# Side-chain requirements for a minibinder against a Rhodoblastus response regulator

The site on this Rhodoblastus response regulator posed a mixed chemical problem. Its helices presented aliphatic and aromatic side chains alongside glutamates, while adjoining loops carried charged groups and backbone atoms available for hydrogen bonding. A binder had to cover the nonpolar surface without leaving the polar groups stripped of water and unpaired.

The target sequence, possibly one domain of the protein, was: MARRLLVVDDDPILAFLVAEWLMEIGCEVVGPARSVSAALELVEREGEALDGALLDVALDGEDSYPIADALALYGIPYAFVTGHGIGALAPGYRDAPALTKPFQFEDLQRTIDGLIALRGREKAE

The starting design, a 64-residue minibinder, was: SAMAQILARLYEALLRFPPREFSDEFYAQVAPVFEHALRTERDPGDRRLVRRLYRAFRERFGAR

Modelled complex:
């Protein structure tokens, strides 16, 4: 069964690149969602069927922290995608994995492998 | 190669949008992907394709 990854990014071409790379890794892409509200609807609809998520930190004047909070309630691991590094994340979110722009395919693959490993550990417990 | 084909599909998708809809952040993310692919692509045909795509990408978006 392909791993199901939510992608949240308001830039449609960056979302396209990430989706293509996730499919090359062998994942199924949920979304992409371009807003906090659209992403929250997908999280509620998918629930524990999601295996992980990639969250751009800034979504057209909003931040993605509410989405991270919702994912945490379902026990779904996530990583932030950011142009400013981990230091720009709000203090309560700095322990989350982060993928810093610009990144290569290998950086994304490493991040996804980490999320899948966390998901497998959670499901075994 | 899978990377060369992904980049070809990315470029085809970009042609469907006016250049003014793309941010400097988008260019800064994508240009290094092309540059890395040129350094690491081993098949000569795929490397030539990536080089052509990158040149077209820069000509269309790189004046920013």
């Amino acid at each position: 069964m392909a791993r199901r990854l939510l992608v949240v990014d308001d830039d449609p071409i960056l979302a396209f690149l990430v989706a293509e790379w996730l499919m090359e890794i062998g994942c199924e892409v949920v979304g992409p969602a371009r807003s906090v509200s659209a992403a929250l609807e997908l999280v509620e609809r998918e629930g524990e069927a999601l295996d992980g998520a990639l969250l751009d930190v800034a979504l057209d004047g909003e931040d993605s922290y509410p989405i991270a909070d919702a994912l945490a309630l379902y026990g779904i691991p996530y990583a932030f995608v950011t142009g400013h590094g981990i230091g720009a994340l709000a203090p309560g979110y700095r322990d989350a994995p982060a993928l810093t722009k610009p990144f290569q395919f290998e950086d994304l693959q490493r991040t996804i492998d980490g999320l899948i490993a966390l998901r497998g550990r959670e499901k075994a417990e | 190669s899978a990377m060369a084909q992904i980049l070809a599909r990315l470029y085809e998708a970009l042609l469907r949008f006016p250049p003014r809809e793309f941010s400097d952040e988008f260019y800064a993310q994508v240009a290094p992907v092309f540059e890395h692919a040129l350094r690491t692509e081993r098949d000569p045909g795929d490397r030539r394709l990536v080089r052509r795509l990158y040149r077209a990408f820069r000509e269309r978006f790189g004046a920013r």

All structures and outcomes were computed, so statements about binding describe the quality of a modelled interface and were never tested at the bench. Each mutant was made from, and compared with, the current lead, meaning the best design up to that point.

## The target's loop at Phe103 and helix at Phe16

The first mutation, Q29H, lay in binder helix 2. Gln29 rested against the target's Leu14, Pro102 and Phe103 and formed a hydrogen bond to the Phe103 backbone. Predicted affinity fell sharply. The mutant could not be placed reliably on the target, so its contacts were unknown, but a rigid imidazole may have been a poor substitute for the flexible amide side chain.

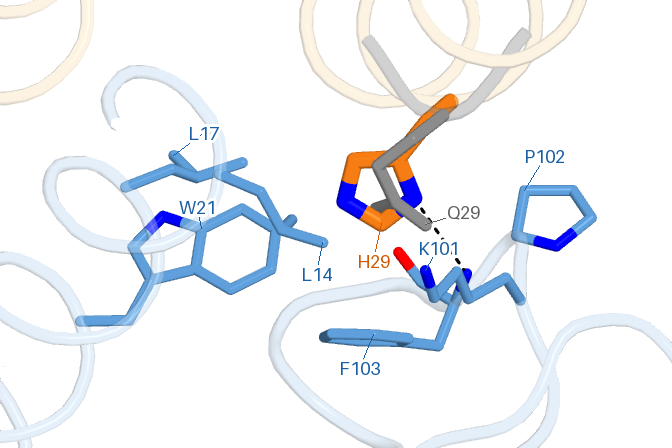
Q29H is shown near target Leu14, Pro102 and Phe103, with the old side chain in gray, the new one in orange and target residues in blue. In every panel, a dashed line is a polar contact in that particular model; the description keeps to bonds found in a majority of the models.

In binder helix 1, L10Q replaced a leucine that touched the target's Ile13, Phe16 and Leu17. This mutant was predicted to bind far worse, and no dependable arrangement of the complex emerged. Burying an amide among these nonpolar residues would probably have cost its hydration without supplying a partner.

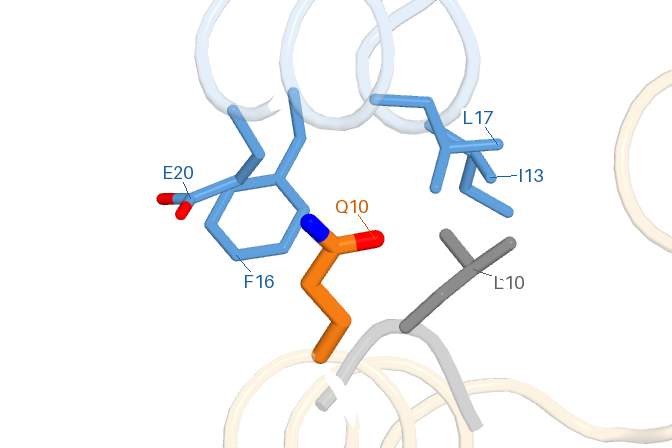
L10Q is shown with target Ile13, Phe16, Leu17 and Glu20.

Q29M put a nonpolar chain of similar length in place of the glutamine bonded to target Phe103. The mutation was predicted to diminish binding greatly. The binding geometry was left uncertain, although methionine could not have donated the original hydrogen bond in any orientation.

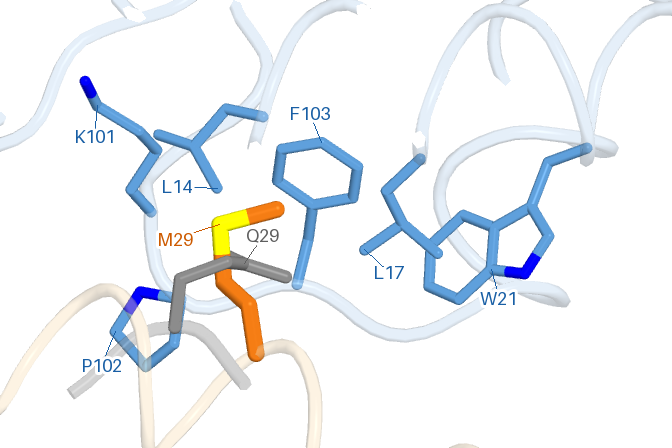
Q29M is shown among target Leu14, Trp21, Pro102 and Phe103.

Q29Y introduced a phenol ring where the glutamine met target Leu14, Pro102 and Phe103. It was predicted to be very harmful, and the starting design remained the current lead. With no trustworthy model of the complex, excess bulk was only a plausible explanation.

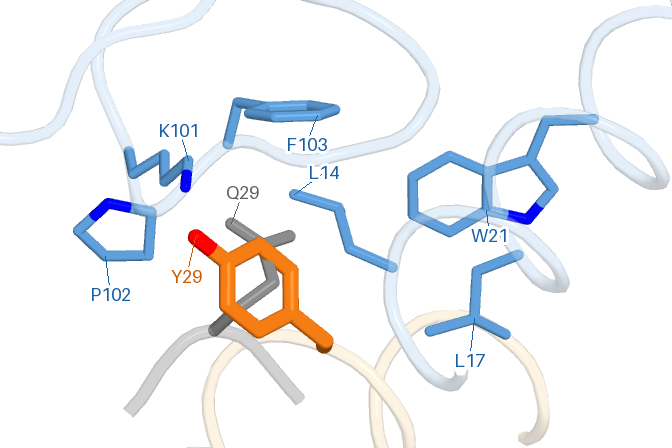
Q29Y is shown among target Leu14, Lys101, Pro102 and Phe103.

A13F enlarged a helix 1 alanine whose contact with the target was limited to Phe16. Predicted affinity rose, and the mutant became the current lead. The new ring kept that contact and extended to target Pro12 and Ile13, probably covering nonpolar surface that a methyl group could not reach.

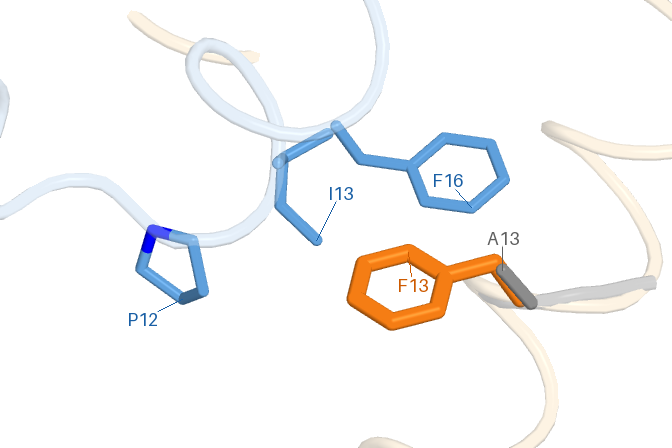
A13F is shown beside target Pro12, Ile13 and Phe16.

## The target's surface from Leu14 to Trp21

With Phe13 in the binder, Q29H was examined again. Gln29 now touched target Leu14 and Pro102 and still bonded to the Phe103 backbone. The mutant was predicted to bind worse. Histidine lay against target Lys101 instead, suggesting that this contact did not repay the loss of the glutamine's packing and hydrogen bond.

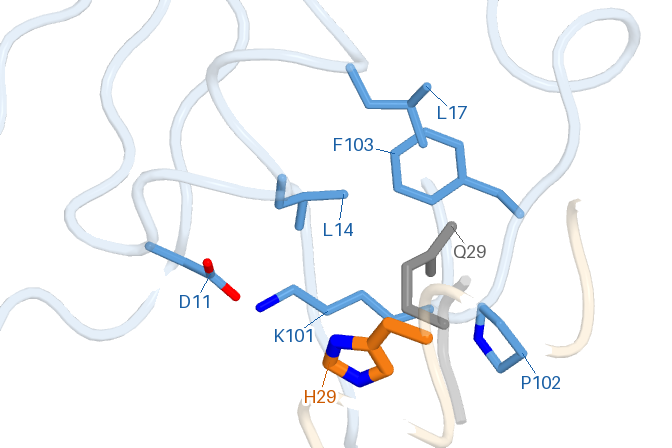
Q29H is shown with target Leu14, Lys101, Pro102 and Phe103.

Q29Y replaced the same glutamine, between target Leu14 and Pro102, in this background. Predicted affinity fell. Tyrosine met the target's Asp11, Leu14 and Lys101 but made no bond to Phe103. Elsewhere, binder Glu25 lost its salt bridge to target Lys101, while binder His36 gained a hydrogen bond to target Glu106. The losses apparently outweighed the gain.

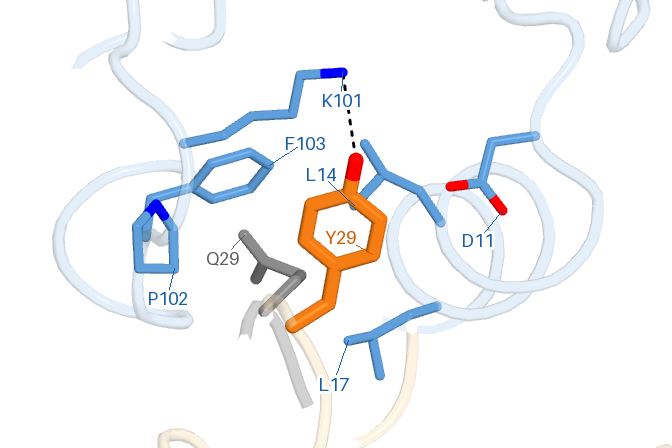
Q29Y is shown with target Asp11, Leu14 and Lys101.

Near the start of helix 1, M3V shortened a methionine that reached the target's Trp21 and Phe105. A large drop in predicted affinity followed. Valine made no consistent contact, and the binder shifted on the target. Its Ala2 left target Glu24, and its Ile6 moved from target Glu20 and Trp21 to Phe16. The long methionine thus seemed to hold this end of the helix in register.

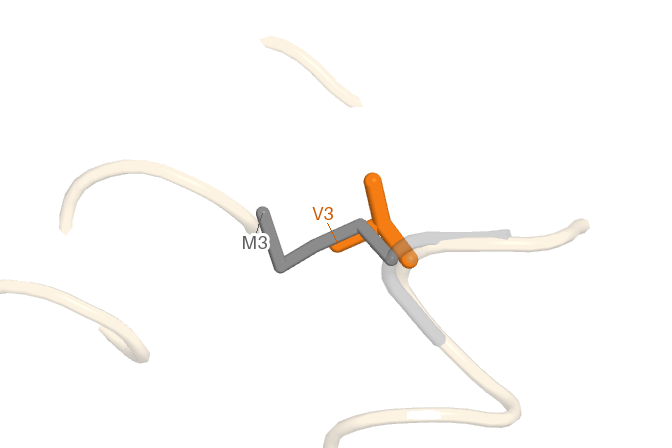
M3V is shown with the old binder laid onto the new pose and no target residue close enough to be drawn.

L10F placed an aromatic ring at a leucine that, in the current lead, leaned on target Phe16. The mutation was predicted to diminish binding. Phenylalanine touched target Ile13 and Leu17 as well as Phe16, so the contacts did not explain the result. Taken with L10Q, it suggested that leucine's shape mattered along with its hydrophobicity.

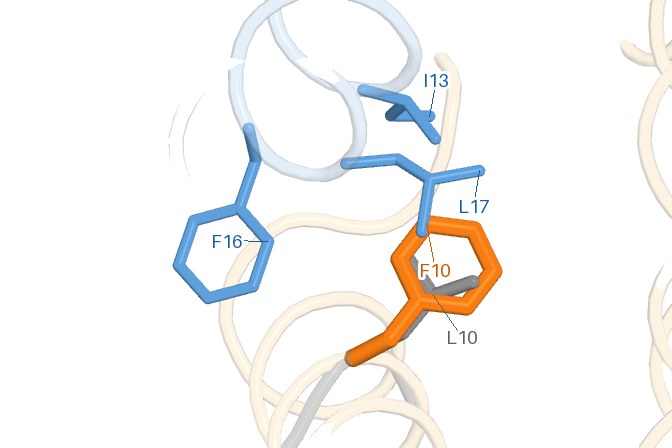
L10F is shown against target Ile13, Phe16 and Leu17.

Q29M was then made in the Phe13 binder, exchanging the amide that bonded to target Phe103 for a thioether. It was predicted to be harmful. Methionine contacted the target's Leu14, Trp21, Pro102 and Phe103, and binder His36 gained a hydrogen bond to target Glu106. Broader packing apparently could not make up for the missing amide.

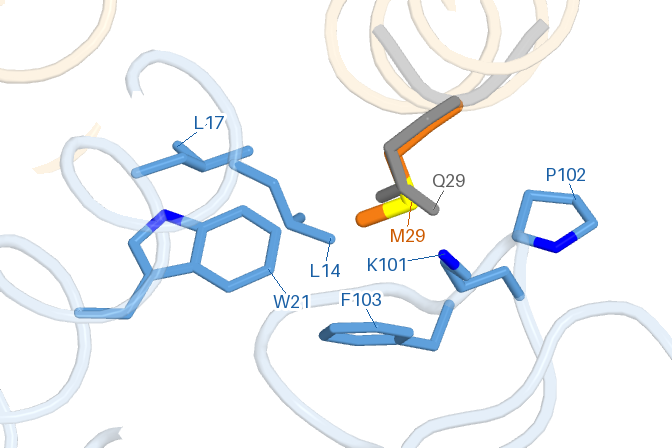
Q29M is shown with target Leu14, Trp21, Pro102 and Phe103.

M3F substituted a ring for the methionine lying against target Trp21 and Phe105. Predicted affinity fell steeply, and the binder no longer adopted a credible position. Because both valine and phenylalanine were disfavored, this aromatic patch probably called for a side chain that was long and flexible as well as nonpolar.

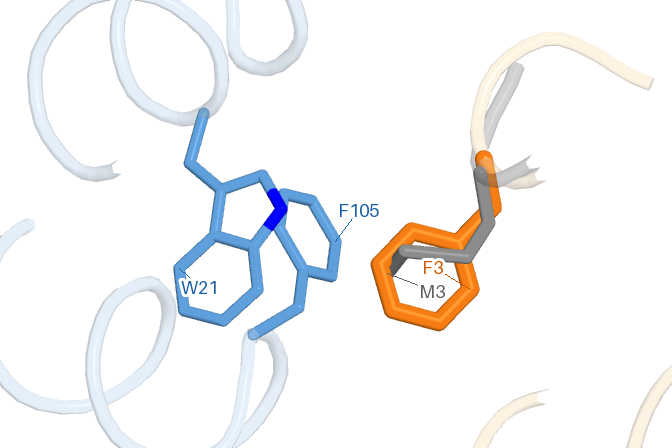
M3F is shown near target Trp21 and Phe105, with the mutant laid onto the earlier design's pose.

## Binder helix 2 along the target's Pro102 to Gln104

P32S changed a helix 2 proline whose backbone formed a hydrogen bond with target Gln104. The mutation was predicted to boost binding and was carried forward with A13F. Serine kept the backbone bond and added a side-chain bond to Gln104. Binder His36 also bonded to target Glu106, although binder Phe26 lost touch with target Ile13. The added polar pairing was a likely cause, and removing proline may also have relaxed the helix.

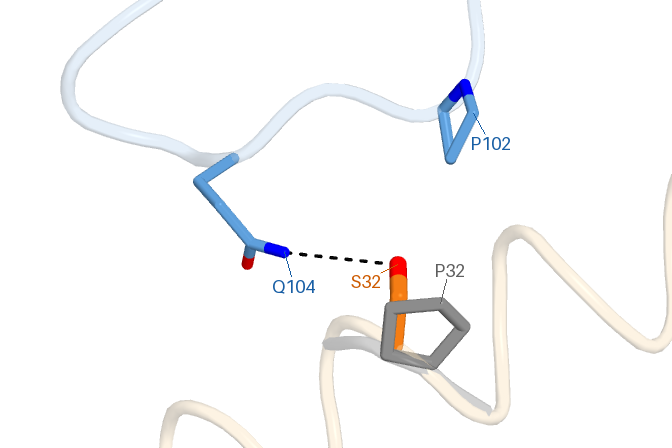
P32S is shown beside target Pro102 and Gln104.

In this new lead, Q29H replaced a glutamine that contacted target Leu14, Pro102 and Phe103 and retained its backbone hydrogen bond. The mutant was predicted to bind much worse. Histidine preserved the bond to Phe103 and touched target Lys101, Pro102 and Phe103, but not Leu14. The binder's Glu25 lost its salt bridge and its Ile6 parted from target Glu24, despite new contacts from binder Phe22 to target Pro12 and from binder Phe26 to target Ile13 and Leu14. The hydrogen bond alone therefore seemed insufficient, and glutamine's fit among its neighbors probably mattered too.

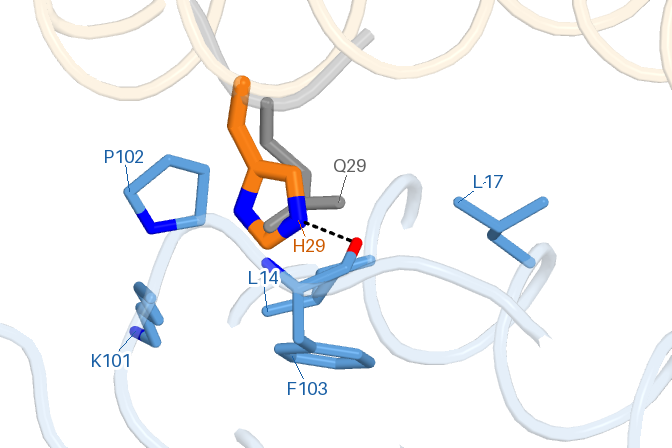
Q29H is shown among target Leu14, Lys101, Pro102 and Phe103.

V33A trimmed the helix 2 valine that sat against target Trp21. The change was predicted to be severely harmful, and the complex could not be modelled with confidence. Alanine was probably too small to reach the indole, leaving this part of the helix without hydrophobic support.

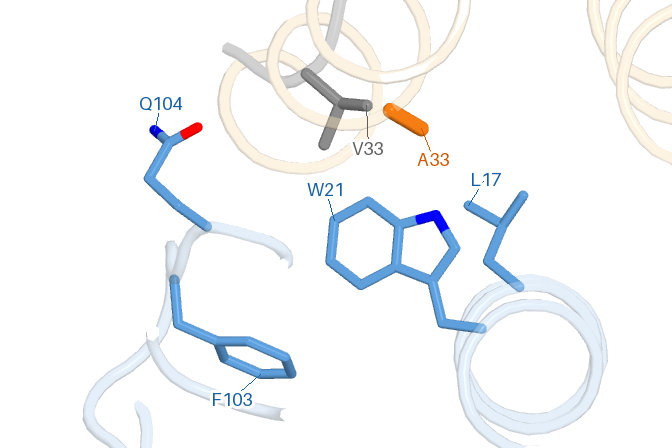
V33A is shown with target Leu17, Trp21, Phe103 and Gln104.

## The target's charged residues Glu20, Asp11 and Lys101

R9K exchanged the helix 1 arginine, which formed a salt bridge with target Glu20, for another cation. The mutation was predicted to be harmless but offered no clear advantage, so Arg9 stayed. Lysine maintained the salt bridge and also lay against target Phe16, suggesting that either positive side chain could serve.

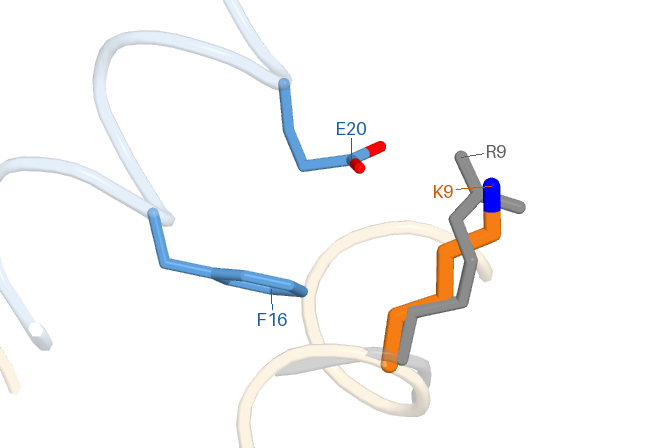
R9K is shown beside target Phe16 and Glu20.

F26Q put an amide in place of a helix 2 phenyl ring that, in the current lead, abutted target Asp11. Predicted affinity rose markedly, and this mutant became the current lead. Glutamine formed a hydrogen bond to Asp11 while resting against both that residue and target Ile13. The ring had probably shielded the carboxylate from water without compensation, whereas the amide gave it a partner.

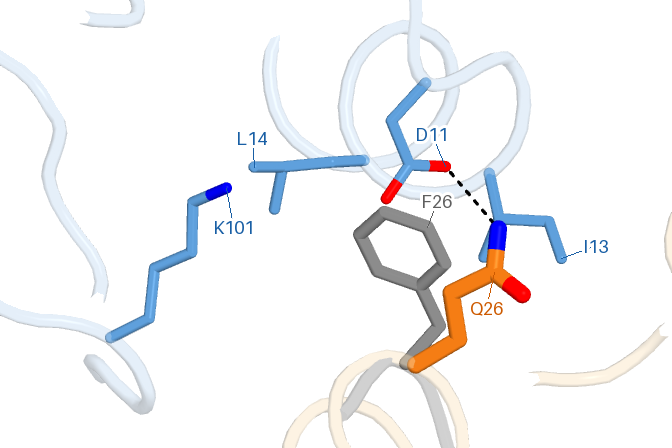
F26Q is shown with target Asp11, Ile13, Leu14 and Lys101.

Q29K introduced a positive charge at the glutamine that touched target Leu14 and Pro102 and bonded to Phe103. The mutant was predicted to bind worse and was not retained. Lysine gave up those contacts for a salt bridge with target Asp11, which brought it near the like charge of target Lys101. Binder Glu25 lost its packing and salt bridge with Lys101, and binder Ser32 separated from target Pro102. The new ion pair apparently cost more along the loop than it returned.

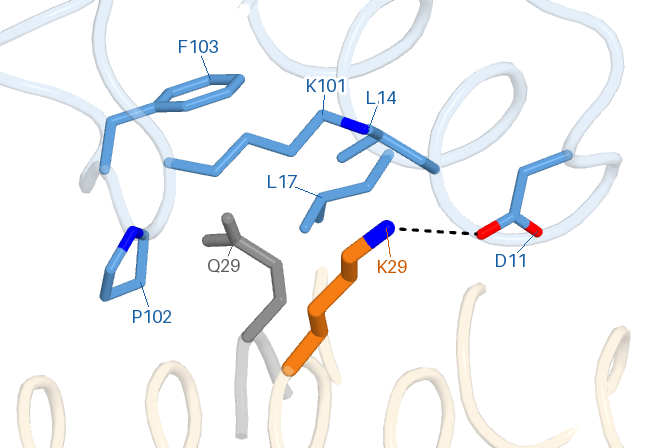
Q29K is shown with target Asp11, Lys101, Pro102 and Phe103.

## The interface as a whole

The best design combined A13F, P32S and F26Q. It was predicted to bind far better than the starting design, and its interface was modelled with confidence.

Its sequence was: SAMAQILARLYEFLLRFPPREFSDEQYAQVASVFEHALRTERDPGDRRLVRRLYRAFRERFGAR

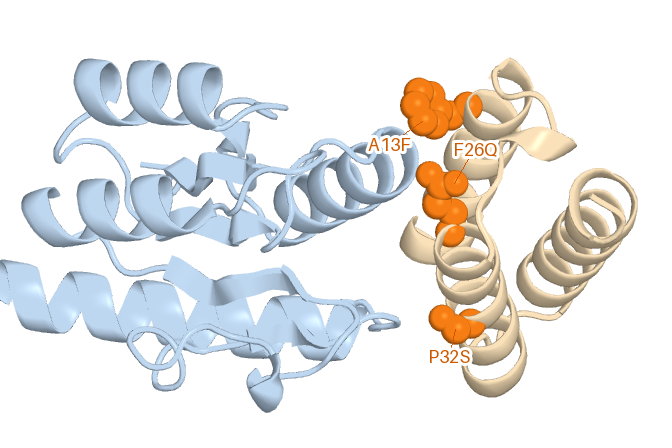
The whole final complex is shown with the target in pale blue, the binder in pale orange and the side chains that differ from the start as orange spheres.

On binder helix 1, the predictions favored nonpolar side chains of particular shapes: flexible methionine at position 3 against target Trp21 and Phe105, leucine at 10 against Phe16, and phenylalanine at 13 across Pro12, Ile13 and Phe16. Either arginine or lysine at position 9 paired with target Glu20.

On helix 2, they favored valine at position 33 against target Trp21, together with neutral hydrogen-bonding groups facing the target's loops. These were glutamine at 26 for Asp11, serine at 32 for Gln104, and glutamine at 29 for the Phe103 backbone, where every replacement tried lowered predicted affinity.

The changes to avoid, by the same predictions, were shortening binder position 3 or 33, placing a ring at 3, 10, 26 or 29, making 10 polar, and making 29 nonpolar or cationic. A wider set of contacts was no guarantee of better predicted binding, which appeared to depend on matching each side chain's shape and polarity to the surface it covered.